Biochemist: The target is D-alanyl-D-alanine carboxypeptidase from Staphylococcaceae: MKVSRFIAAAFAAAVLTACSSEAPEEIAAAGTTITYEPLTFSDLDVPVNIEVIDGITYADGVLIVNKEIPLPADYNPEMQPEVIEAYTQLFNDAEKQGLYFELVSGFRSYDYQAGLYNNYVARDGKEAADRYSAEPGHSEHQTGLAIDVGSYDSAVLLQTSFEYTPEFQWLKDVAHEYGFIIRYMKGKEHITGYMYEPWHLRYVGDKAPAIYESGLTLEEYFELD

The starting minibinder is: RRRRGGDDDAEAAEFRANLIADQAMYLRYRRSENGELSDEIIEESRELFANIFETFREMGFIDVSDDEAEAENDAMFDAALEIVRQ

Co-folded model of the target and the binder:
Amino acid sequence: MKVSRFIAAAFAAAVLTACSSEAPEEIAAAGTTITYEPLTFSDLDVPVNIEVIDGITYADGVLIVNKEIPLPADYNPEMQPEVIEAYTQLFNDAEKQGLYFELVSGFRSYDYQAGLYNNYVARDGKEAADRYSAEPGHSEHQTGLAIDVGSYDSAVLLQTSFEYTPEFQWLKDVAHEYGFIIRYMKGKEHITGYMYEPWHLRYVGDKAPAIYESGLTLEEYFELD
Amino acid sequence: RRRRGGDDDAEAAEFRANLIADQAMYLRYRRSENGELSDEIIEESRELFANIFETFREMGFIDVSDDEAEAENDAMFDAALEIVRQ
């Protein structure tokens, strides 16, 4: 799937009605208001390059792990230095504005994730657990590229109510400037396999601004859905 | 409360170690921003860690009684602090 796909149509007496308009490409279908996105070079041109190196999948150089694409059990990098540097800058800049983040969870080994997953399954059953926990080998935390963050308010730790904090309201707009994306977006569970997790940040480095601007999950952006 | 055999003990130990490591990383951040870990920053960080500890305890990942919880929280936080002070 390409970066973005809209099907929209607008009519009033053979007149095209756009809900929003941008540069030049237009797609029409009967009985629907047409909204189009401007075409870019990346939208038109280059297939996503998928490489598997030592059992690890990369899409255009971005490490991918999800419910369908696993990591080797012995992949054990610990926290990546660039992620430590990135969240340090993020947290420090937040503090200058009176916003306070806590690091709730970072790197998780294969065996650590196995224990977490087994505990969640025992507590809630597999179907429920699969909405918010990864089988071992399928967690972004095993890459050292993911962190769970919170504010100083204990009531929002690992809760979707974190989205209503001043911390999250700032974070959602600027995380991409630090190389992070909000990985498990609201309304995208059918694609990512996870419920909305405003606390889960995935580091993607220099790709973060483009992914943020697209409004897409990694699966959509790299055509893995 | 339920417990299982030796694999559960290894998983519990791994969980404990990871949580201590995460807390040590957060303490390193607090030190880098302030130049040092003052007693005030340490106490604030201990209270913040207690929130994380109790959250995971309520989720079933930390298997200690109410009577033991404060001591275990302090032991884990002190272990993280010791890592940072090295």

Structural biologist: All the structures and binding effects here are computed, not measured.

Biochemist: In the first trial, is the prediction a gain, a loss or no change from M76L?

Structural biologist: A gain, so M76L enters the baseline. Neither methionine nor leucine at this site in the binder's third helix makes lasting contact with the target. Binder Tyr26 newly meets target Phe91, so the benefit may be indirect.

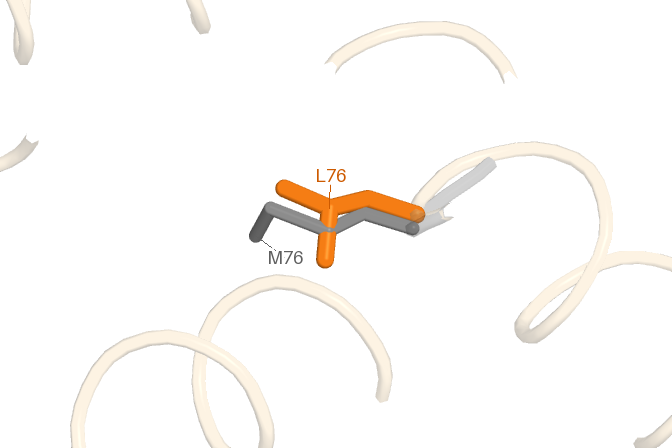
M76L, with no target residue near enough to draw; close-ups show old side chains gray, new ones orange and target residues blue. Here and below, any dashes link polar atoms that lie close in one sampled model; some don't hold up in repeat predictions, and the text doesn't count them.

Biochemist: Suppose N18W were introduced. What would happen to binding?

Structural biologist: It would probably weaken greatly. Asn18, in the binder's first helix, hydrogen-bonds to the backbone of target Phe107 and rests against Tyr112. With tryptophan, no reliable binding arrangement emerges, perhaps because the ring is too large.

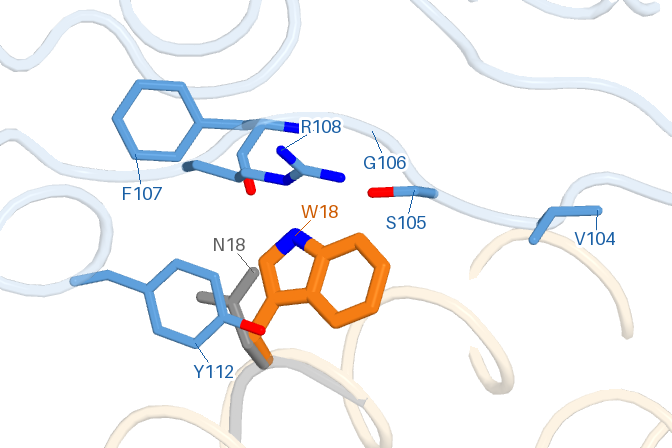
N18W laid onto the earlier pose, beside target residues Val104 through Arg108 and Tyr112.

Biochemist: Does the modelled binder bind better with F56E?

Structural biologist: No, about the same. Phe56, in the second helix, lies against the target's hydrophobic Val104 and Leu158. With glutamate the binder repositions, and the residue meets target Tyr112 and Gly115 and hydrogen-bonds to the Leu116 backbone. The tie therefore doesn't show that the original patch accepts a charge.

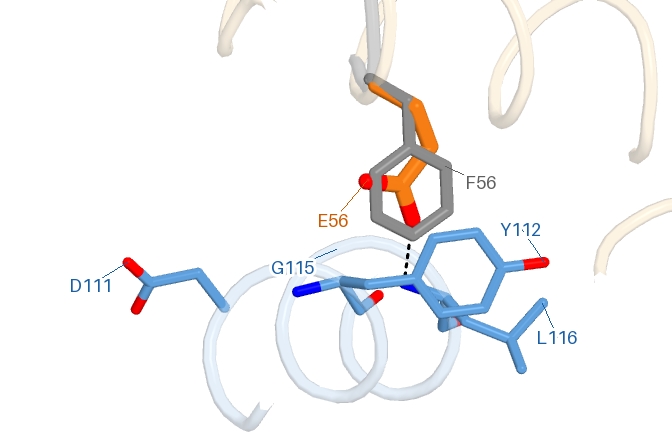
F56E with target Asp111, Tyr112, Gly115 and Leu116, the old binder overlaid on the new pose.

Biochemist: Is the L48V variant predicted to bind more strongly?

Structural biologist: No, it appears comparable. Leu48, in the second helix, touches target Tyr152, and the smaller valine touches Glu102 as well. Binder Asn51 adds a hydrogen bond to the Tyr152 backbone and binder Thr55 reaches target Leu157, without a net benefit. Leucine stays.

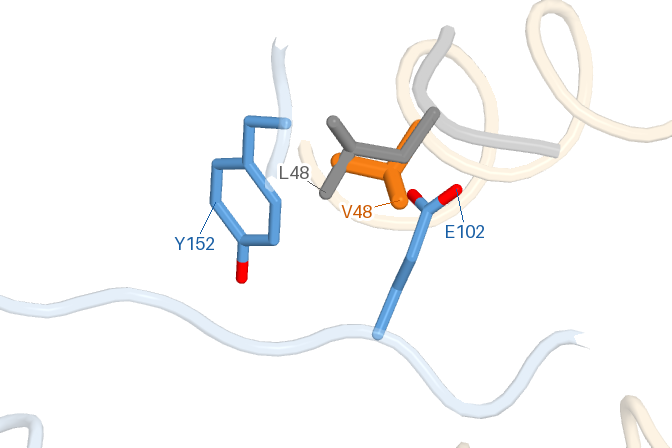
L48V beside target Glu102 and Tyr152.

Biochemist: Gain, loss or no change from E14V?

Structural biologist: No predicted change. Glu14, in the first helix, hydrogen-bonds to target Ser109 and the backbone of Tyr112, and leans on that tyrosine. Valine's side chain cannot form such bonds and finds no stable partner. The binder docks differently, which may mask the loss.

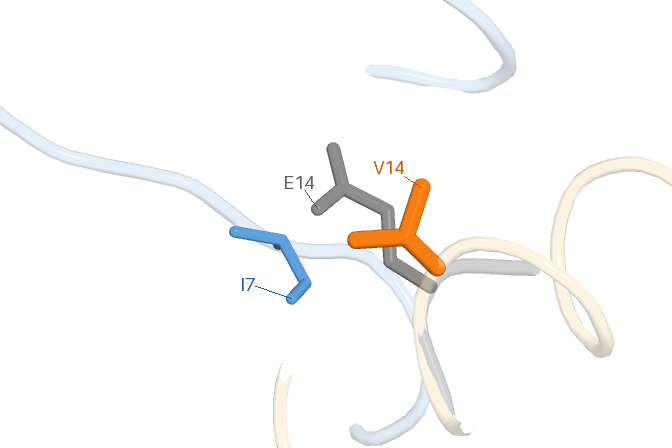
E14V with target Ile7, the old binder overlaid on the new pose.

Biochemist: Suppose the binder carried D22Q. What would happen?

Structural biologist: Binding would probably be much weaker. Asp22, in the first helix, sits against target Ser105 and hydrogen-bonds to the Gly106 backbone. Glutamine keeps both contacts and adds a hydrogen bond to Ser105, so the contacts don't explain the drop. Its extra length or lost charge may matter.

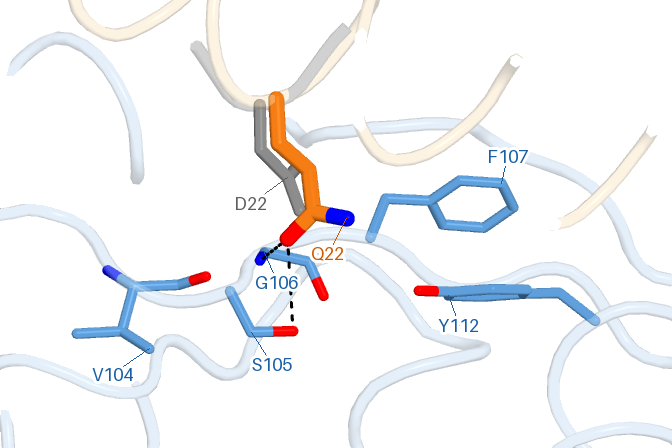
D22Q beside target residues Val104 through Phe107 and Tyr112.

Biochemist: Does the binder bind better with F61H?

Structural biologist: No, about the same is expected. Phe61, in a binder loop, nestles against target Leu116 and Tyr120, natural partners for a nonpolar ring. The more polar histidine only grazes target Ser109, Asp111 and Tyr112 in a rearranged complex. The baseline keeps phenylalanine.

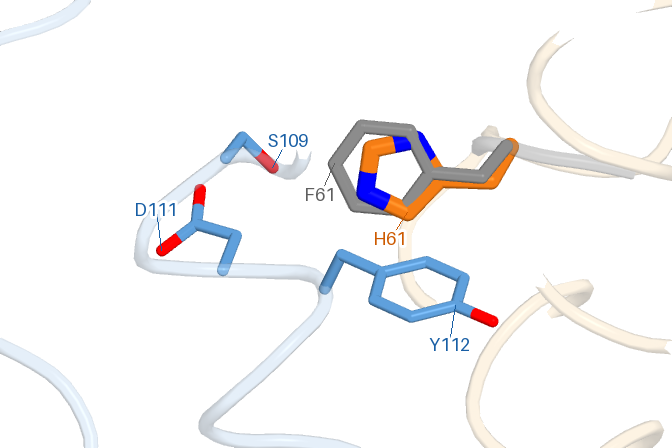
F61H with target Ser109, Asp111 and Tyr112, the old binder overlaid on the new pose.

Biochemist: Is the N18F variant predicted to bind more strongly?

Structural biologist: No, it appears to bind far more weakly. Asparagine's bond to the target Phe107 backbone and its Tyr112 contact disappear. The binder shifts, putting the ring against target Ser105, Leu116 and Leu158. Together with tryptophan, this suggests the original site cannot hold a bulky aromatic.

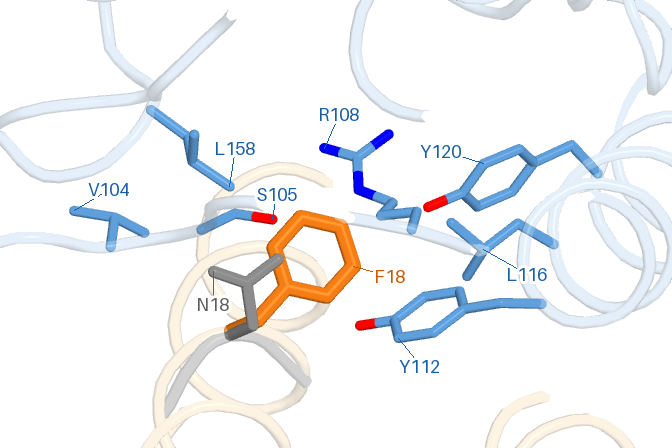
N18F with target residues including Ser105, Tyr112, Leu116 and Leu158, the old binder overlaid on the new pose.

Biochemist: Gain, loss or no change from Y26G?

Structural biologist: A large predicted loss. Tyr26, in the first helix, fits against target Phe91, Glu102 and Leu103, and hydrogen-bonds to Tyr152 and the Phe101 backbone. Glycine merely brushes Leu103 and may also loosen the helix, while binder Met59 loses target Leu158. New hydrogen bonds, from the binder's Met25 backbone to target Tyr87 and from binder Arg30 to Tyr152, don't compensate. Nor does separating the like charges of binder Glu33 and target Glu95.

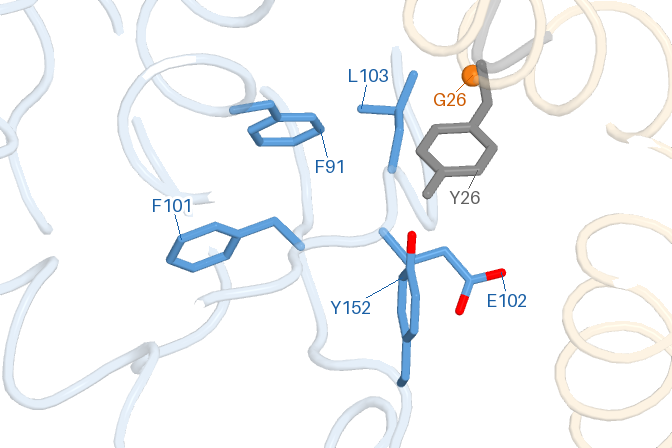
Y26G beside target Phe91, Phe101, Glu102, Leu103 and Tyr152.

Biochemist: Suppose I52M were introduced. How would binding respond?

Structural biologist: Probably with little change. Ile52, in the second helix, touches target Glu102. The longer, flexible methionine meets target Leu116, Asn119 and Tyr120 in another docking arrangement, so this says little about its fit at the original site. Isoleucine stays.

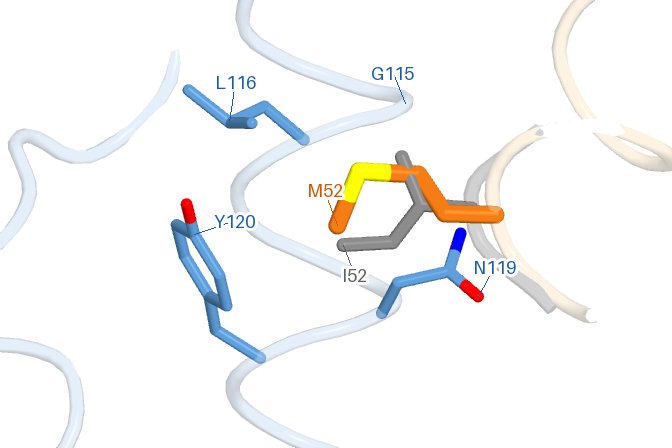
I52M with target Gly115, Leu116, Asn119 and Tyr120, the old binder overlaid on the new pose.

Biochemist: Does the binder bind better with M25L?

Structural biologist: Yes, better by prediction, and M25L joins M76L in the baseline. Met25, in the first helix, contacts target Met79 and Leu103. Leucine keeps both and adds Ile84. Its branched shape plausibly fills this hydrophobic patch more snugly.

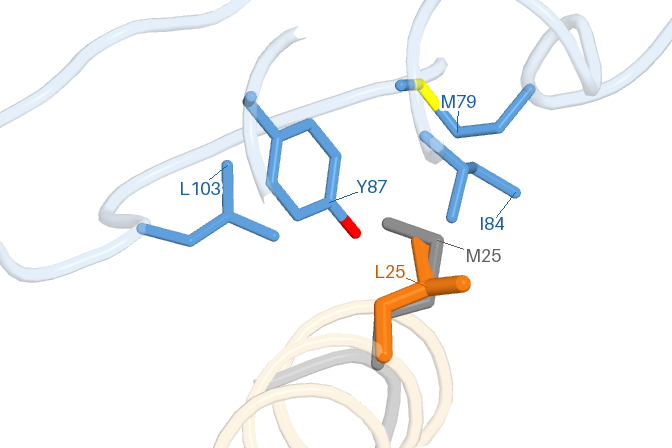
M25L beside target Met79, Ile84, Tyr87 and Leu103.

Biochemist: Is the N18A variant predicted to bind more strongly?

Structural biologist: No, it appears comparable, and asparagine stays. Alanine gives up the bond to the target Phe107 backbone. In an altered pose, it touches target Arg108 and Tyr112, and its own backbone hydrogen-bonds to Tyr112. Size therefore seems more critical here than asparagine's hydrogen bond.

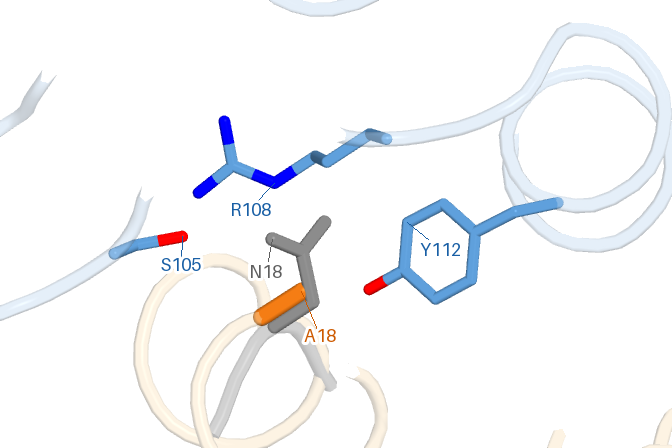
N18A with target Ser105, Arg108 and Tyr112, the old binder overlaid on the new pose.

Biochemist: Gain, loss or no change from R30Q?

Structural biologist: A predicted loss. Arg30, in the first helix, only skims target Tyr152, and glutamine skims both Tyr152 and Glu95. Such faint contacts don't explain the result, though a positive charge might help near the target's acidic Glu95.

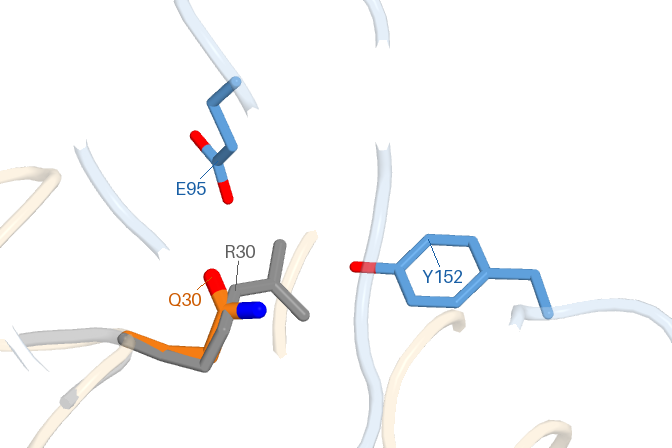
R30Q beside target Glu95 and Tyr152.

Biochemist: Suppose the binder had N51L. What would happen to binding?

Structural biologist: Probably little change at all. Asn51, in the second helix, rests against target Ser154, a suitably polar neighbor. With leucine the binder settles differently, and the residue makes only glancing contact with target Asn119. It isn't carried forward.

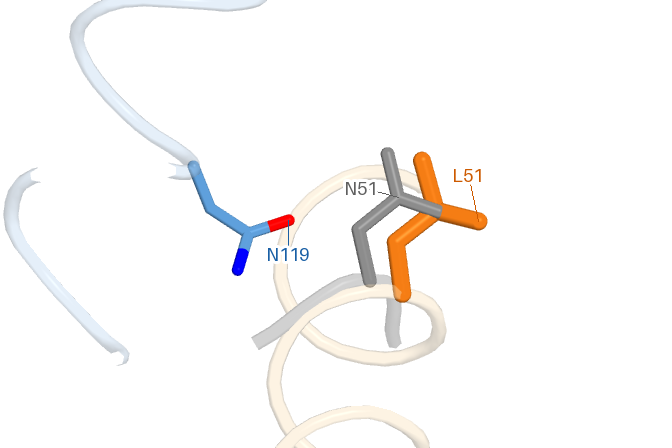
N51L with target Asn119, the old binder overlaid on the new pose.

Biochemist: Does the binder bind better with D22E?

Structural biologist: No, it is predicted to bind worse. The binder moves, trading aspartate's contacts with target Ser105 and Gly106 for a salt bridge to Arg108 and contact with Leu116. Glutamate keeps the charge but, like glutamine, is one carbon longer, suggesting that length matters here.

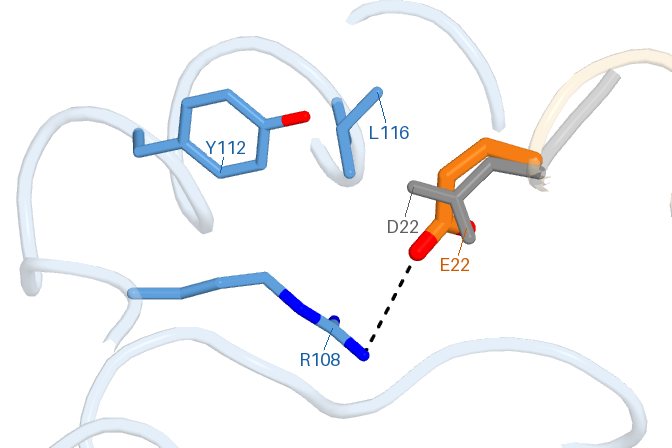
D22E with target Arg108, Tyr112 and Leu116, the old binder overlaid on the new pose.

Biochemist: Which design is best overall?

Structural biologist: The one carrying M25L and M76L, which has a confidently modelled interface and is predicted to bind better than the start: RRRRGGDDDAEAAEFRANLIADQALYLRYRRSENGELSDEIIEESRELFANIFETFREMGFIDVSDDEAEAENDALFDAALEIVRQ

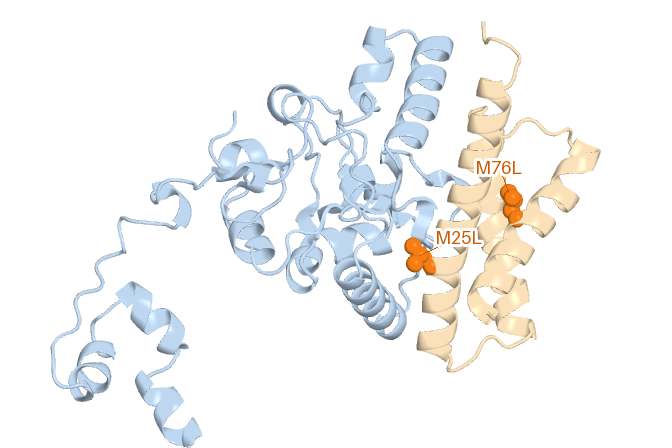
The final complex, with the target pale blue, the binder pale orange and the mutated side chains as orange spheres.

Biochemist: What does this target want from a binder?

Structural biologist: The predictions favor a first helix combining hydrophobic contact with short polar side chains. On the binder, that means tyrosine at 26 to reach target Phe91, Leu103 and Tyr152, and leucine at 25 for target Met79, Ile84 and Leu103. Position 22 favors aspartate beside target Ser105 and Gly106, and position 18 something compact near target Tyr112. Arginine is preferred to glutamine at 30, and leucine to methionine at 76, away from the interface.

Binder Phe15, Tyr29 and Met59 also contact the target, but their importance is untested. Glu14, Asn51, Ile52, Phe56 and Phe61 can each be replaced at little predicted cost, but the pose changes each time, whereas valine at 48 preserves it.

The predictions argue against bulky rings at 18, longer side chains at 22 and stripping the side chain from 26. They also caution against assuming that an extra hydrogen bond or salt bridge means tighter binding.